Engineer: Let's start with the two sequences.
Target, a MinD/ParA family protein from Alphaproteobacteria (possibly one domain of it): MSSSIAIASGKGGVGKTTIAVNLSLTLRQMGSRVSLMDADFGLANAHILLGINPKKTIRDLLKNGLPLEDIIETGPLGLRFISGGNGLIDILNIEKNSKYQLIRALNPIQKNTDSLIVDIPAGASENSMTFASAVDKLIIVLVSEPTSFMDAYTFIKTAKLDHNIHNFSIVVNMTDNEKEAEKTFTKFRNIVNKFLDANLTFLGGVPRSKKVQNAIIKKLPIVLDKNAELERLAFQRISKKIIKAGENKNNGIRFFSKTNE
Starting binder, an 88-residue minibinder: GLREELKEALKKLEEILKDPTEEKLDEVEEILDKAVERLEKEQPTEALRQAYRLLREARRRFRRARREGRDVRGIVQESAERNAMALA

This is the structural model for those sequences.
């Protein structure tokens, strides 16, 4: 049965897209058939990190009616990639139904996909909440910095109170080690639960690493680097835990909806 | 230190807002004024710089809402939430 996973963050600059790309490739290494959709129009696009140059995008699907098969690119390890494209946010903001058209347009990939990873825009915008509400599992990427905590909390509060999302899986990026990542998570969870009855699960930390930074520059994802054992192991731990993470069962429009069968 | 001093101030704000009277609203404004004044002198960490920004905004919104007769509890509660995250 196919599952959908969104990668979210409260603010930009926390490495969300790096997590999405490397989680996708790690799931591929584990034998999962993975599709990665870039729904984030932020500074760092997933195709850049993958070292590919998509010619057709979701923007072309929505605007010009291109078939889904024409916009699916093949990345490393056979990762199926769907690019959002420049100006996607403008289309999604102008036409109310475009977000739902996008979500339903992906249904055909379900036959060839075990895991759909959706890299959603940073922040608690209407677009981010639409995608967060449409997935089975929601990952929040944060770092141990005041603004990251503040904005991750705002995302969780909005998601819980306004969109009835109760289960949140946390990745702590740019940590010194796994113990520090877990301490960061515990502090964050304890403060969140002081104000909200939300279920937060720790998926793991990703180390602060010059190799990760160099991988971004080289456009070669770190989990493909045999010399980056610590980084690969971190993504392996996160990948194993997300498989077991609690799901959200929202009633609205969802990826791979079964209501039309 | 300064961080702990601010955490105690935020705790007092939370307790006052459980059952506010006009006298307690004067106390809320005094607590906000003192916290902003204290942080204006020095902000040695990123957490304290964020707390300063948040407390200045909370004080401005509190004063405006109070003048207009609007409920101030949401403003102070939101500030306490965000400052707790910043000061973690």
């Amino acid at each position: 049965m196919s599952s959908s996973i969104a990668i979210a963050s409260g603010k930009g600059g926390v490495g969300k897209t790096t997590i999405a790309v490397n989680l996708s490739l790690t799931l591929r290494q584990m034998g999962s058939r993975v599709s990665l959709m870039d729904a984030d129009f932020g500074l760092a696009n997933a195709h850049i990190l993958l070292g590919i140059n998509p010619k057709k995008t979701i923007r072309d699907l929505l605007k010009n009616g291109l078939p889904l098969e024409d916009i699916i690119e093949t990345g490393p390890l056979g990762l199926r990639f769907i690019s959002g494209g420049n100006g996607l946010i403008d289309i999604l903001n102008i036409e109310k139904n475009s977000k739902y058209q996008l979500i339903r347009a992906l249904n055909p990939i379900q036959k060839n996909t075990d895991s759909l990873i959706v890299d959603i825009p940073a922040g608690a915008s209407e677009n981010s909440m639409t995608f967060a509400s449409a997935v089975d599992k929601l990952i929040i990427v944060l770092v141990s910095e005041p603004t990251s905590f503040m904005d991750a909390y705002t995302f969780i509060k909005t998601a819980k109170l306004d969109h009835n999302i109760h289960n949140f899986s946390i990745v702590v990026n740019m940590t010194d080690n796994e113990k520090e990542a877990e301490k960061t998570f515990t502090k964050f969870r304890n403060i969140v639960n002081k104000f909200l009855d939300a279920n937060l699960t720790f998926l793991g930390g990703v180390p602060r690493s010059k190799k990760v930074q160099n991988a971004i520059i080289k456009k070669l994802p770190i989990v493909l680097d045999k010399n980056a054992e610590l980084e690969r192991l971190a993504f392996q731990r996160i990948s194993k835990k997300i498989i077991k993470a609690g799901e959200n069962k929202n009633n609205g429009i969802r990826f791979f909806s079964k209501t039309n069968e | 230190g300064l961080r702990e001093e601010l955490k105690e101030a935020l705790k007092k704000l939370e307790e006052i807002l459980k059952d506010p009277t006009e006298e307690k609203l004067d106390e809320v404004e005094e607590i906000l004024d003192k916290a902003v004044e204290r942080l204006e002198k020095e902000q040695p960490t990123e957490a304290l710089r964020q707390a300063y920004r948040l407390l200045r905004e909370a004080r401005r919104r509190f004063r405006r809402a109070r003048r207009e007769g609007r409920d101030v509890r949401g403003i102070v509660q939101e500030s306490a939430e965000r400052n707790a995250m910043a000061l973690a």
Which part of the target matters here?

Analyst: Two helices that lie close together. One carries Pro146, Thr147, Phe149, Met150, Tyr153 and Lys157, with Glu145 in the loop just before it. The other carries Lys187, Phe188, Ile191, Val192, Lys194 and Phe195. The surface is mostly greasy and aromatic, with lysines among the apolar side chains. The structures and binding effects we discuss are all computed, and however plausible they look, none has been measured.

Engineer: And how does the starting binder sit on it?

Analyst: The model can't place it with confidence, so its contacts can't be read. It is the running best until a substitution improves on it.

Engineer: First, tyrosine in place of Arg82, in the binder's helix 4. A long, positively charged chain becomes an aromatic one. What did the arginine touch?

Analyst: That is unknown, given the uncertain placement. The design is expected to be a weaker binder, so Arg82 stays. The tyrosine version isn't placed reliably either, and no contacts are available to explain the drop.

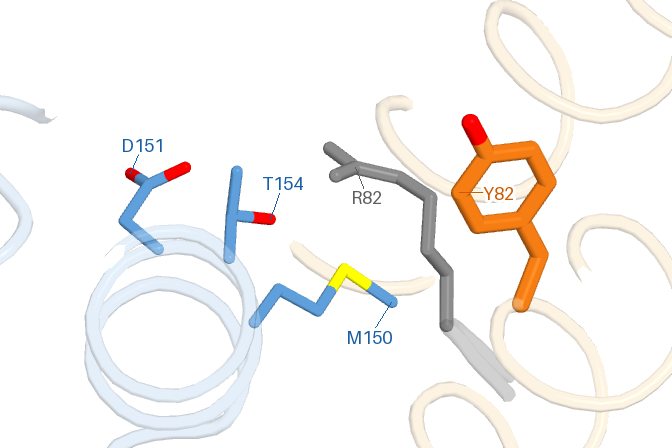
Close-up of tyrosine in place of the binder's Arg82, with the old side chain in gray, the new one in orange and the target's Met150, Asp151 and Thr154 in blue. Throughout, dashed lines are the polar contacts of just the one model drawn; a bond that most other predictions lack is treated as absent in the text.

Engineer: Next, serine in place of Ala84, also in helix 4. It is a small change that adds a hydroxyl. Does it matter?

Analyst: Ala84's partners are unknown too. Predicted binding is reduced, and the alanine is kept. The new pose is still uncertain; the added polarity may be a cost, but no contact confirms that.

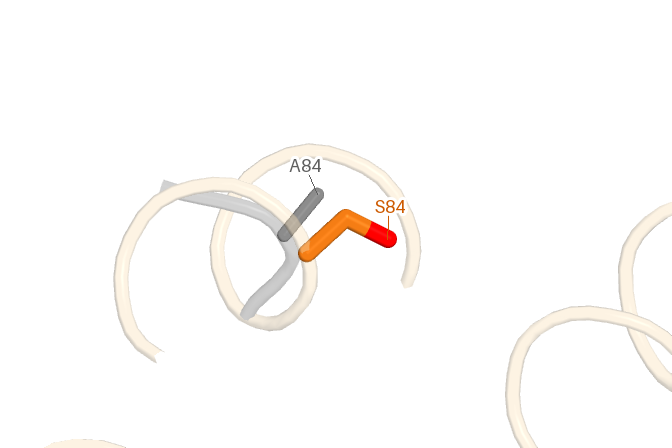
Close-up of serine in place of the binder's Ala84, with the old binder laid onto the new pose and no target residue close enough to be drawn.

Engineer: Let's move to helix 3: serine in place of Arg53. That removes a positive charge and most of the side chain's length.

Analyst: We can't say what Arg53 was doing at the interface. Computed binding goes down, so the running best is unchanged. Serine doesn't settle the pose, and the cause stays open.

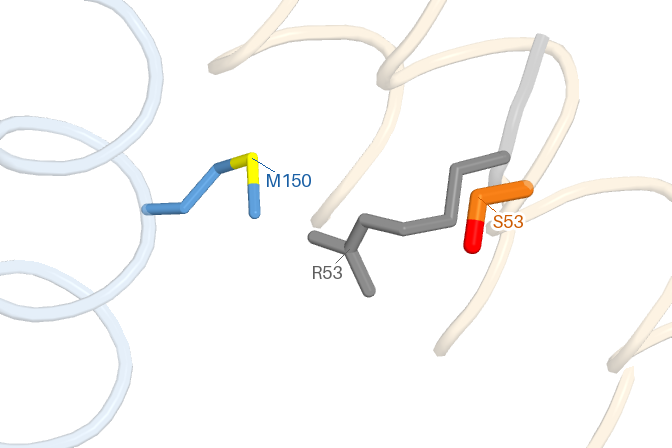
Close-up of serine in place of the binder's Arg53, with the target's Met150 drawn.

Engineer: What about the very end of the chain, with histidine in place of Ala88? The tail is a loop, and the alanine's contacts are presumably just as unclear.

Analyst: They are. By the model, this design is less likely to bind, and Ala88 remains. Histidine is bulkier and more polar than alanine, which may not suit the spot, but the binder is still not placed well enough to check.

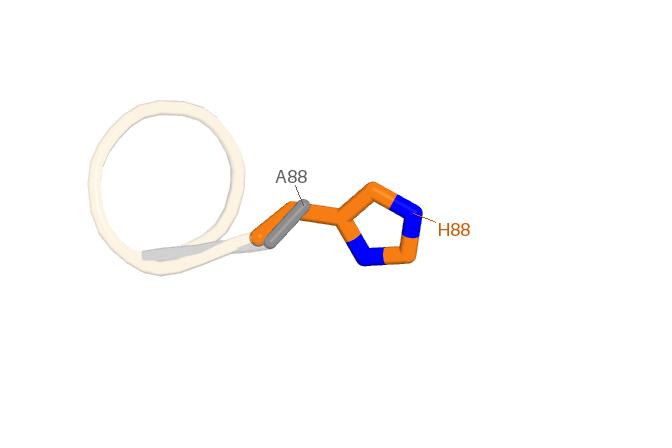
Close-up of histidine in place of the binder's Ala88, with the old binder laid onto the new pose and no target residue close enough to be drawn.

Engineer: Back to Arg82, with glutamate in its place. That reverses the charge, at a position whose contacts we still can't read.

Analyst: The reversal doesn't help: the design is predicted to bind less well than the running best, which keeps its arginine. No reliable contacts appear, so charge can't be singled out as the reason.

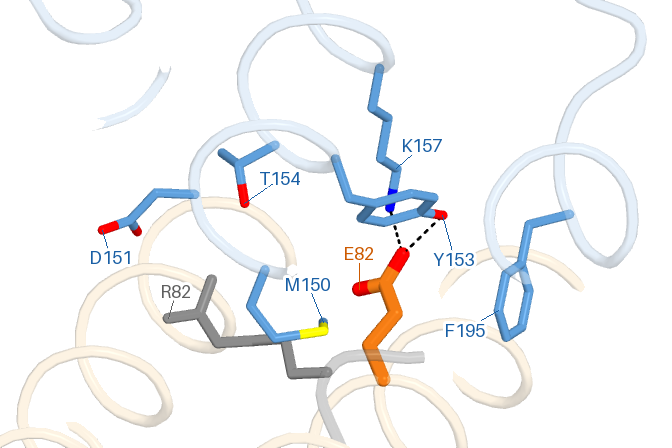
Close-up of glutamate in place of the binder's Arg82, with the target's Met150, Asp151, Tyr153, Thr154, Lys157 and Phe195 drawn.

Engineer: Then methionine in place of Ala84. Serine added polarity there; methionine adds greasy bulk instead. Ala84's own contacts remain unresolved.

Analyst: Here too the design is expected to be a weaker binder, and the alanine stays. With serine and methionine both falling short, position 84 may prefer a residue that is both small and nonpolar. That is an inference from two outcomes, not from contacts.

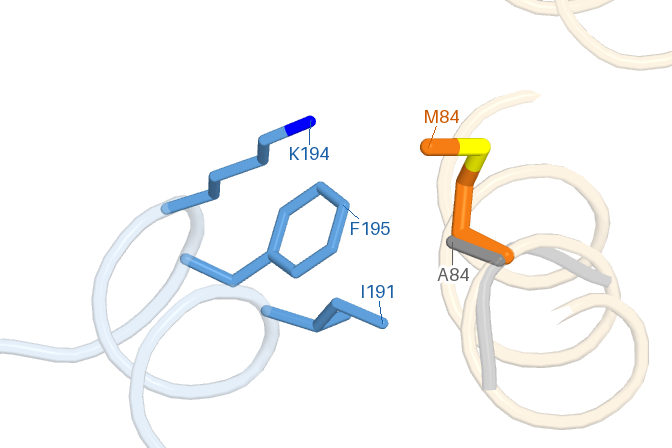
Close-up of methionine in place of the binder's Ala84, with the target's Ile191, Lys194 and Phe195 drawn.

Engineer: Leucine in place of Arg82 is next: no charge, no ring, just a greasy side chain. The arginine's role is still unknown.

Analyst: Predicted binding is reduced once more. Tyrosine, glutamate and leucine have now all lost to Arg82 in this background, though they differ widely in character. Without a trustworthy pose, the contacts can't say why.

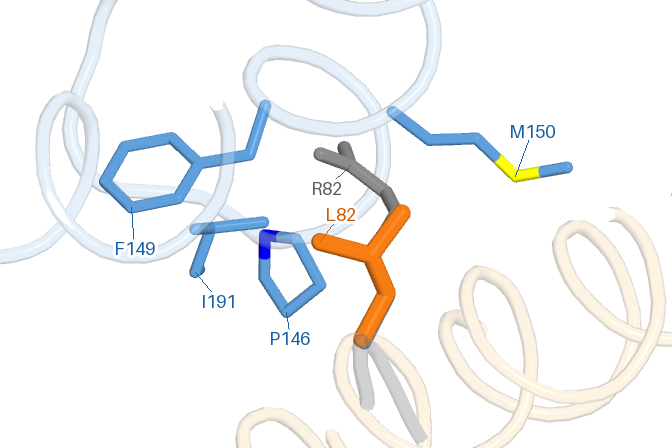
Close-up of leucine in place of the binder's Arg82, with the old binder laid onto the new pose and the target's Pro146, Phe149, Met150 and Ile191 drawn.

Engineer: One residue earlier, tyrosine in place of Glu81. It trades a negative charge for an aromatic ring. Do we know what the glutamate reached?

Analyst: Not from this model. The design comes out as less likely to bind, and Glu81 is retained. Losing a negative charge could matter against a target surface that carries lysines, but no contact supports that here.

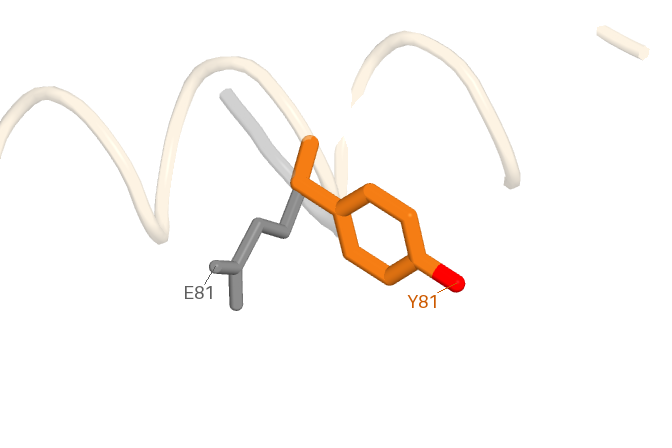
Close-up of tyrosine in place of the binder's Glu81, with the old binder laid onto the new pose and no target residue close enough to be drawn.

Engineer: In helix 3, phenylalanine in place of Glu46. Again a charge gives way to a ring, and again the old contacts are a blank?

Analyst: Yes, a blank. Computed binding goes down, and the running best is still the starting design. The phenylalanine doesn't bring a dependable pose, and the result goes unexplained.

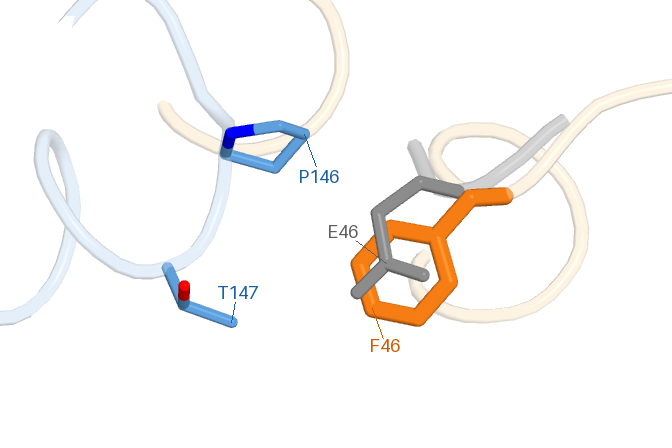
Close-up of phenylalanine in place of the binder's Glu46, with the target's Pro146 and Thr147 drawn.

Engineer: Now phenylalanine in place of Met85, near the end of helix 4. Both side chains are large and greasy, but only the new one is aromatic. The methionine's contacts can't be read.

Analyst: Predicted binding is improved, and this design becomes the running best. Contacts can now be read: Phe85 lies against the target's Phe149, Met150, Tyr153, Phe188 and Ile191, so it touches both helices. A flat, greasy ring probably suits such an apolar, aromatic patch.

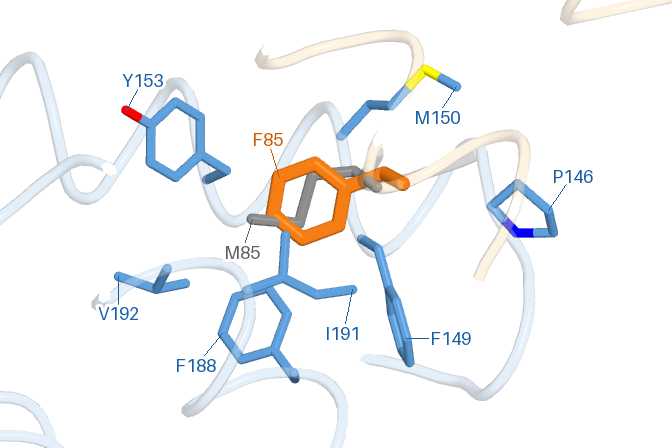
Close-up of phenylalanine in place of the binder's Met85, with the target's Pro146, Phe149, Met150, Tyr153, Phe188, Ile191 and Val192 drawn.

Engineer: Keeping Phe85, we try aspartate in place of Pro44, in a loop. What does the proline touch?

Analyst: Nothing on the target with any consistency. Even so, the design is expected to be a weaker binder than the running best, and its placement is no longer reliable. Proline is the more rigid residue, so the loop's shape may matter, but the contacts don't show it.

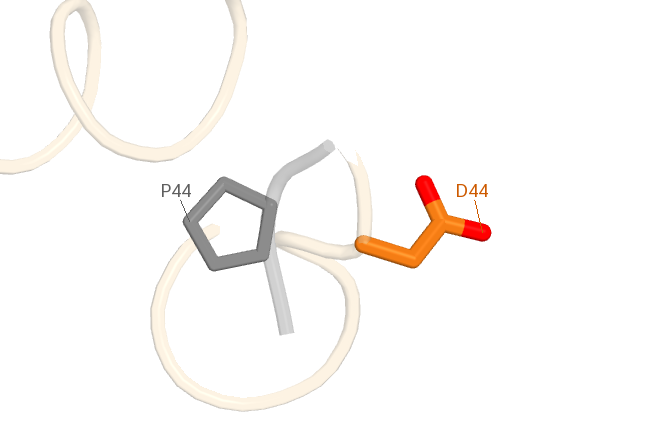
Close-up of aspartate in place of the binder's Pro44, with the variant laid onto the earlier design's pose and no target residue close enough to be drawn.

Engineer: Next, methionine in place of Asn83, in helix 4. Does the asparagine meet the target?

Analyst: Not in any lasting way, and neither does its replacement. Yet the model rates this design more likely to bind, so Met83 joins Phe85 in the running best. Elsewhere, the binder's Ala47 gains contact with the target's Pro146, while Leu54 loses Met150. That exchange doesn't clearly account for the gain.

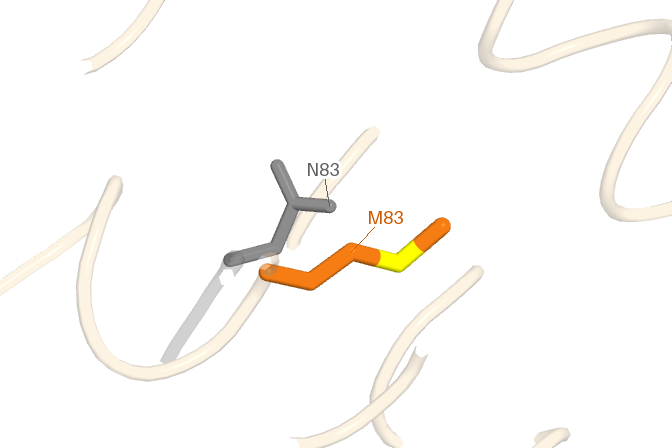
Close-up of methionine in place of the binder's Asn83, with no target residue close enough to be drawn.

Engineer: Asparagine in place of Ala80, then. The alanine's contact can be read this time, can't it?

Analyst: Yes, it rests against the target's Phe195. With asparagine, predicted binding falls sharply, the largest drop so far, and the confident placement is lost. Ala80 stays. A larger, polar side chain is probably a poor neighbor for that phenylalanine.

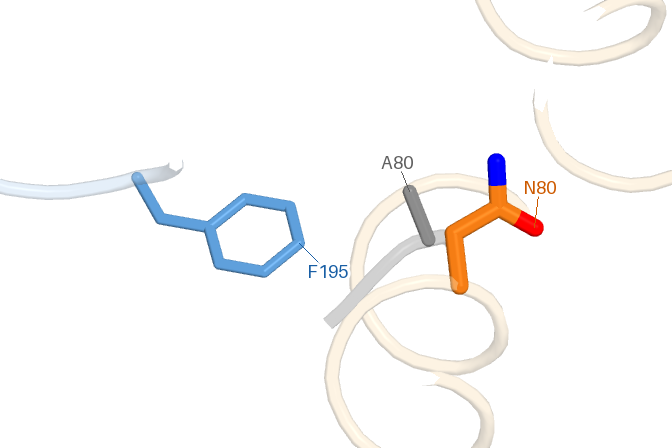
Close-up of asparagine in place of the binder's Ala80, with the target's Phe195 drawn.

Engineer: On to helix 1, with histidine in place of Glu14. The glutamate forms a salt bridge with the target's Lys194. Can histidine make up for that?

Analyst: Not according to the model, which predicts weaker binding; Glu14 is kept. Histidine does lie against Lys194 and Phe195, but the salt bridge is gone, and the binder's Gln50 also loses its contact with Met150. Giving up a negative charge beside a lysine is the likeliest cost.

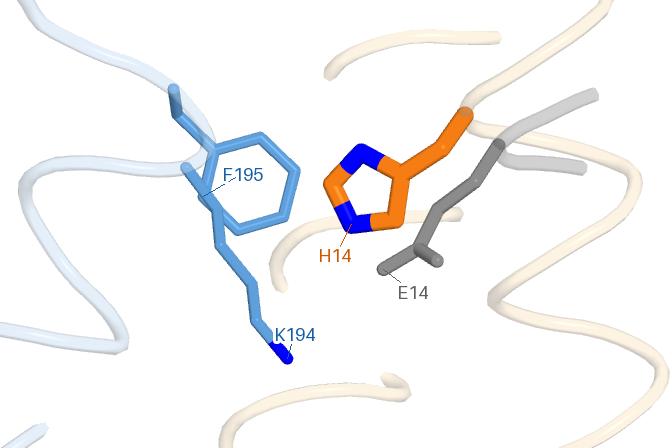
Close-up of histidine in place of the binder's Glu14, with the target's Lys194 and Phe195 drawn.

Engineer: Let's repeat tyrosine in place of Arg82, this time on a running best that has Phe85 and Met83. What does the arginine do here?

Analyst: It makes only slight contact with the target's Met150. In this setting the substitution helps: computed binding goes up, and Tyr82 is carried forward. Tyrosine rests more firmly against Met150, perhaps because its ring suits a greasy neighbor better than a charged chain does. The same change failed on the starting design, so its value seems to depend on the surroundings, though nothing isolates which part of them.

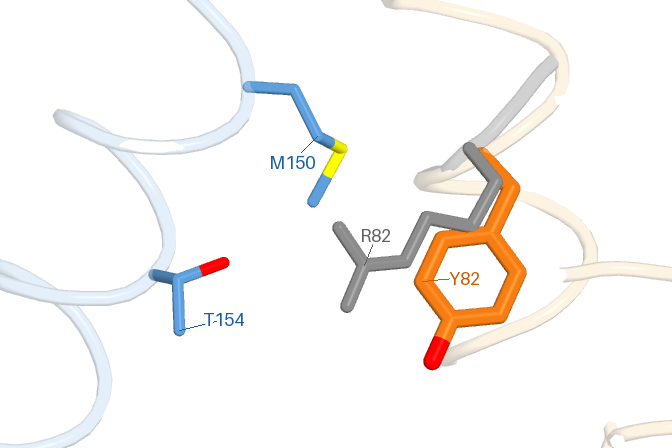
Close-up of tyrosine in place of the binder's Arg82 in the later background, with the target's Met150 and Thr154 drawn.

Engineer: Now histidine in place of Phe62, in helix 3. Is the phenylalanine part of the interface?

Analyst: No, it has no lasting contact with the target, and nor does the histidine. Still, the design is expected to be a stronger binder, and it becomes the running best. The visible changes are elsewhere: Gln50 gains a hydrogen bond to Glu145 and contact with Glu145 and Pro146, but loses Met150, while Ala47 loses Pro146. How position 62 would cause this isn't clear.

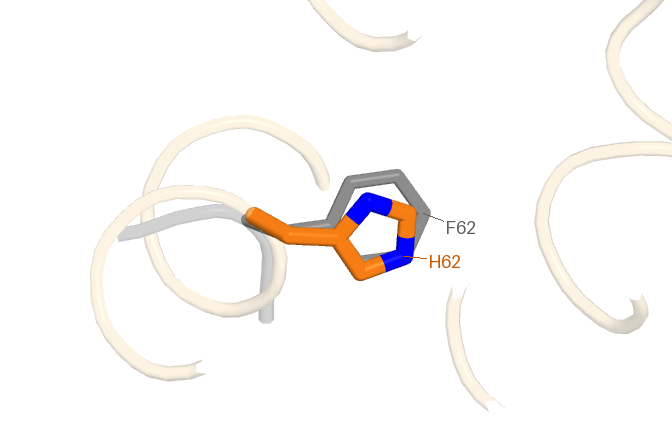
Close-up of histidine in place of the binder's Phe62, with the old binder laid onto the new pose and no target residue close enough to be drawn.

Engineer: So where does the running best end up?

Analyst: That last design is the overall best. It carries Phe85, Met83, Tyr82 and His62, is predicted to bind far better than the starting design, and has a confident interface.
Final binder: GLREELKEALKKLEEILKDPTEEKLDEVEEILDKAVERLEKEQPTEALRQAYRLLREARRRHRRARREGRDVRGIVQESAEYMAFALA

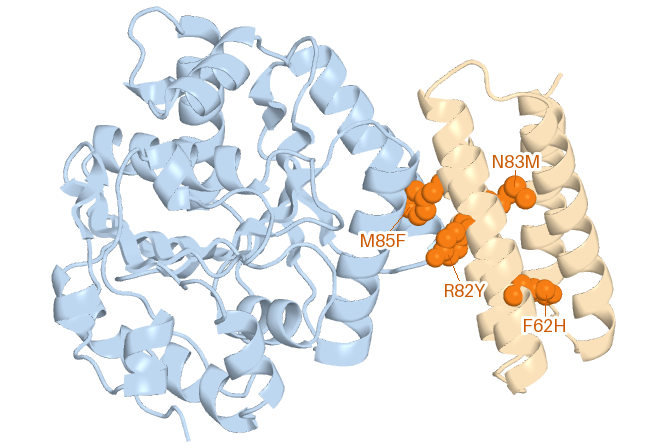
The whole final complex, with the target in pale blue, the binder in pale orange and the side chains that differ from the start shown as orange spheres.

Engineer: What does this target want from a binder, then?

Analyst: The predictions favor a greasy, aromatic center. Phe85 covers Phe149, Met150, Tyr153, Phe188 and Ile191, and Tyr82 adds to it at Met150, though tyrosine helped only in the later background. Leu54, never varied, lies against Pro146, Thr147 and Met150.

Engineer: And around that center?

Analyst: Small, nonpolar residues. Ala80 and Ala84 meet Phe195, and Ala88 meets Phe149. Asparagine at 80 is the clearest thing to avoid. Serine or methionine at 84 and histidine at 88 also look unfavorable, but they were tried only before the pose was reliable.

Engineer: Where do charge and polarity belong?

Analyst: Negative charge belongs beside the lysines. Glu14 pairs with Lys194, and histidine there is predicted to be worse. Glu81 pairs with Lys157 and hydrogen-bonds to Tyr153; tyrosine in its place did worse, though in the uncertain starting pose. Gln50, also never varied, hydrogen-bonds to Glu145 and Thr147, so a polar side chain fits at that edge.

Engineer: And the positions away from the contacts?

Analyst: Met83 and His62 are favored without touching the target steadily, so they are results to keep rather than rules to generalize. The same caution applies to keeping Pro44, Glu46 and Arg53, where the one replacement tried at each looked worse for reasons the contacts don't reveal.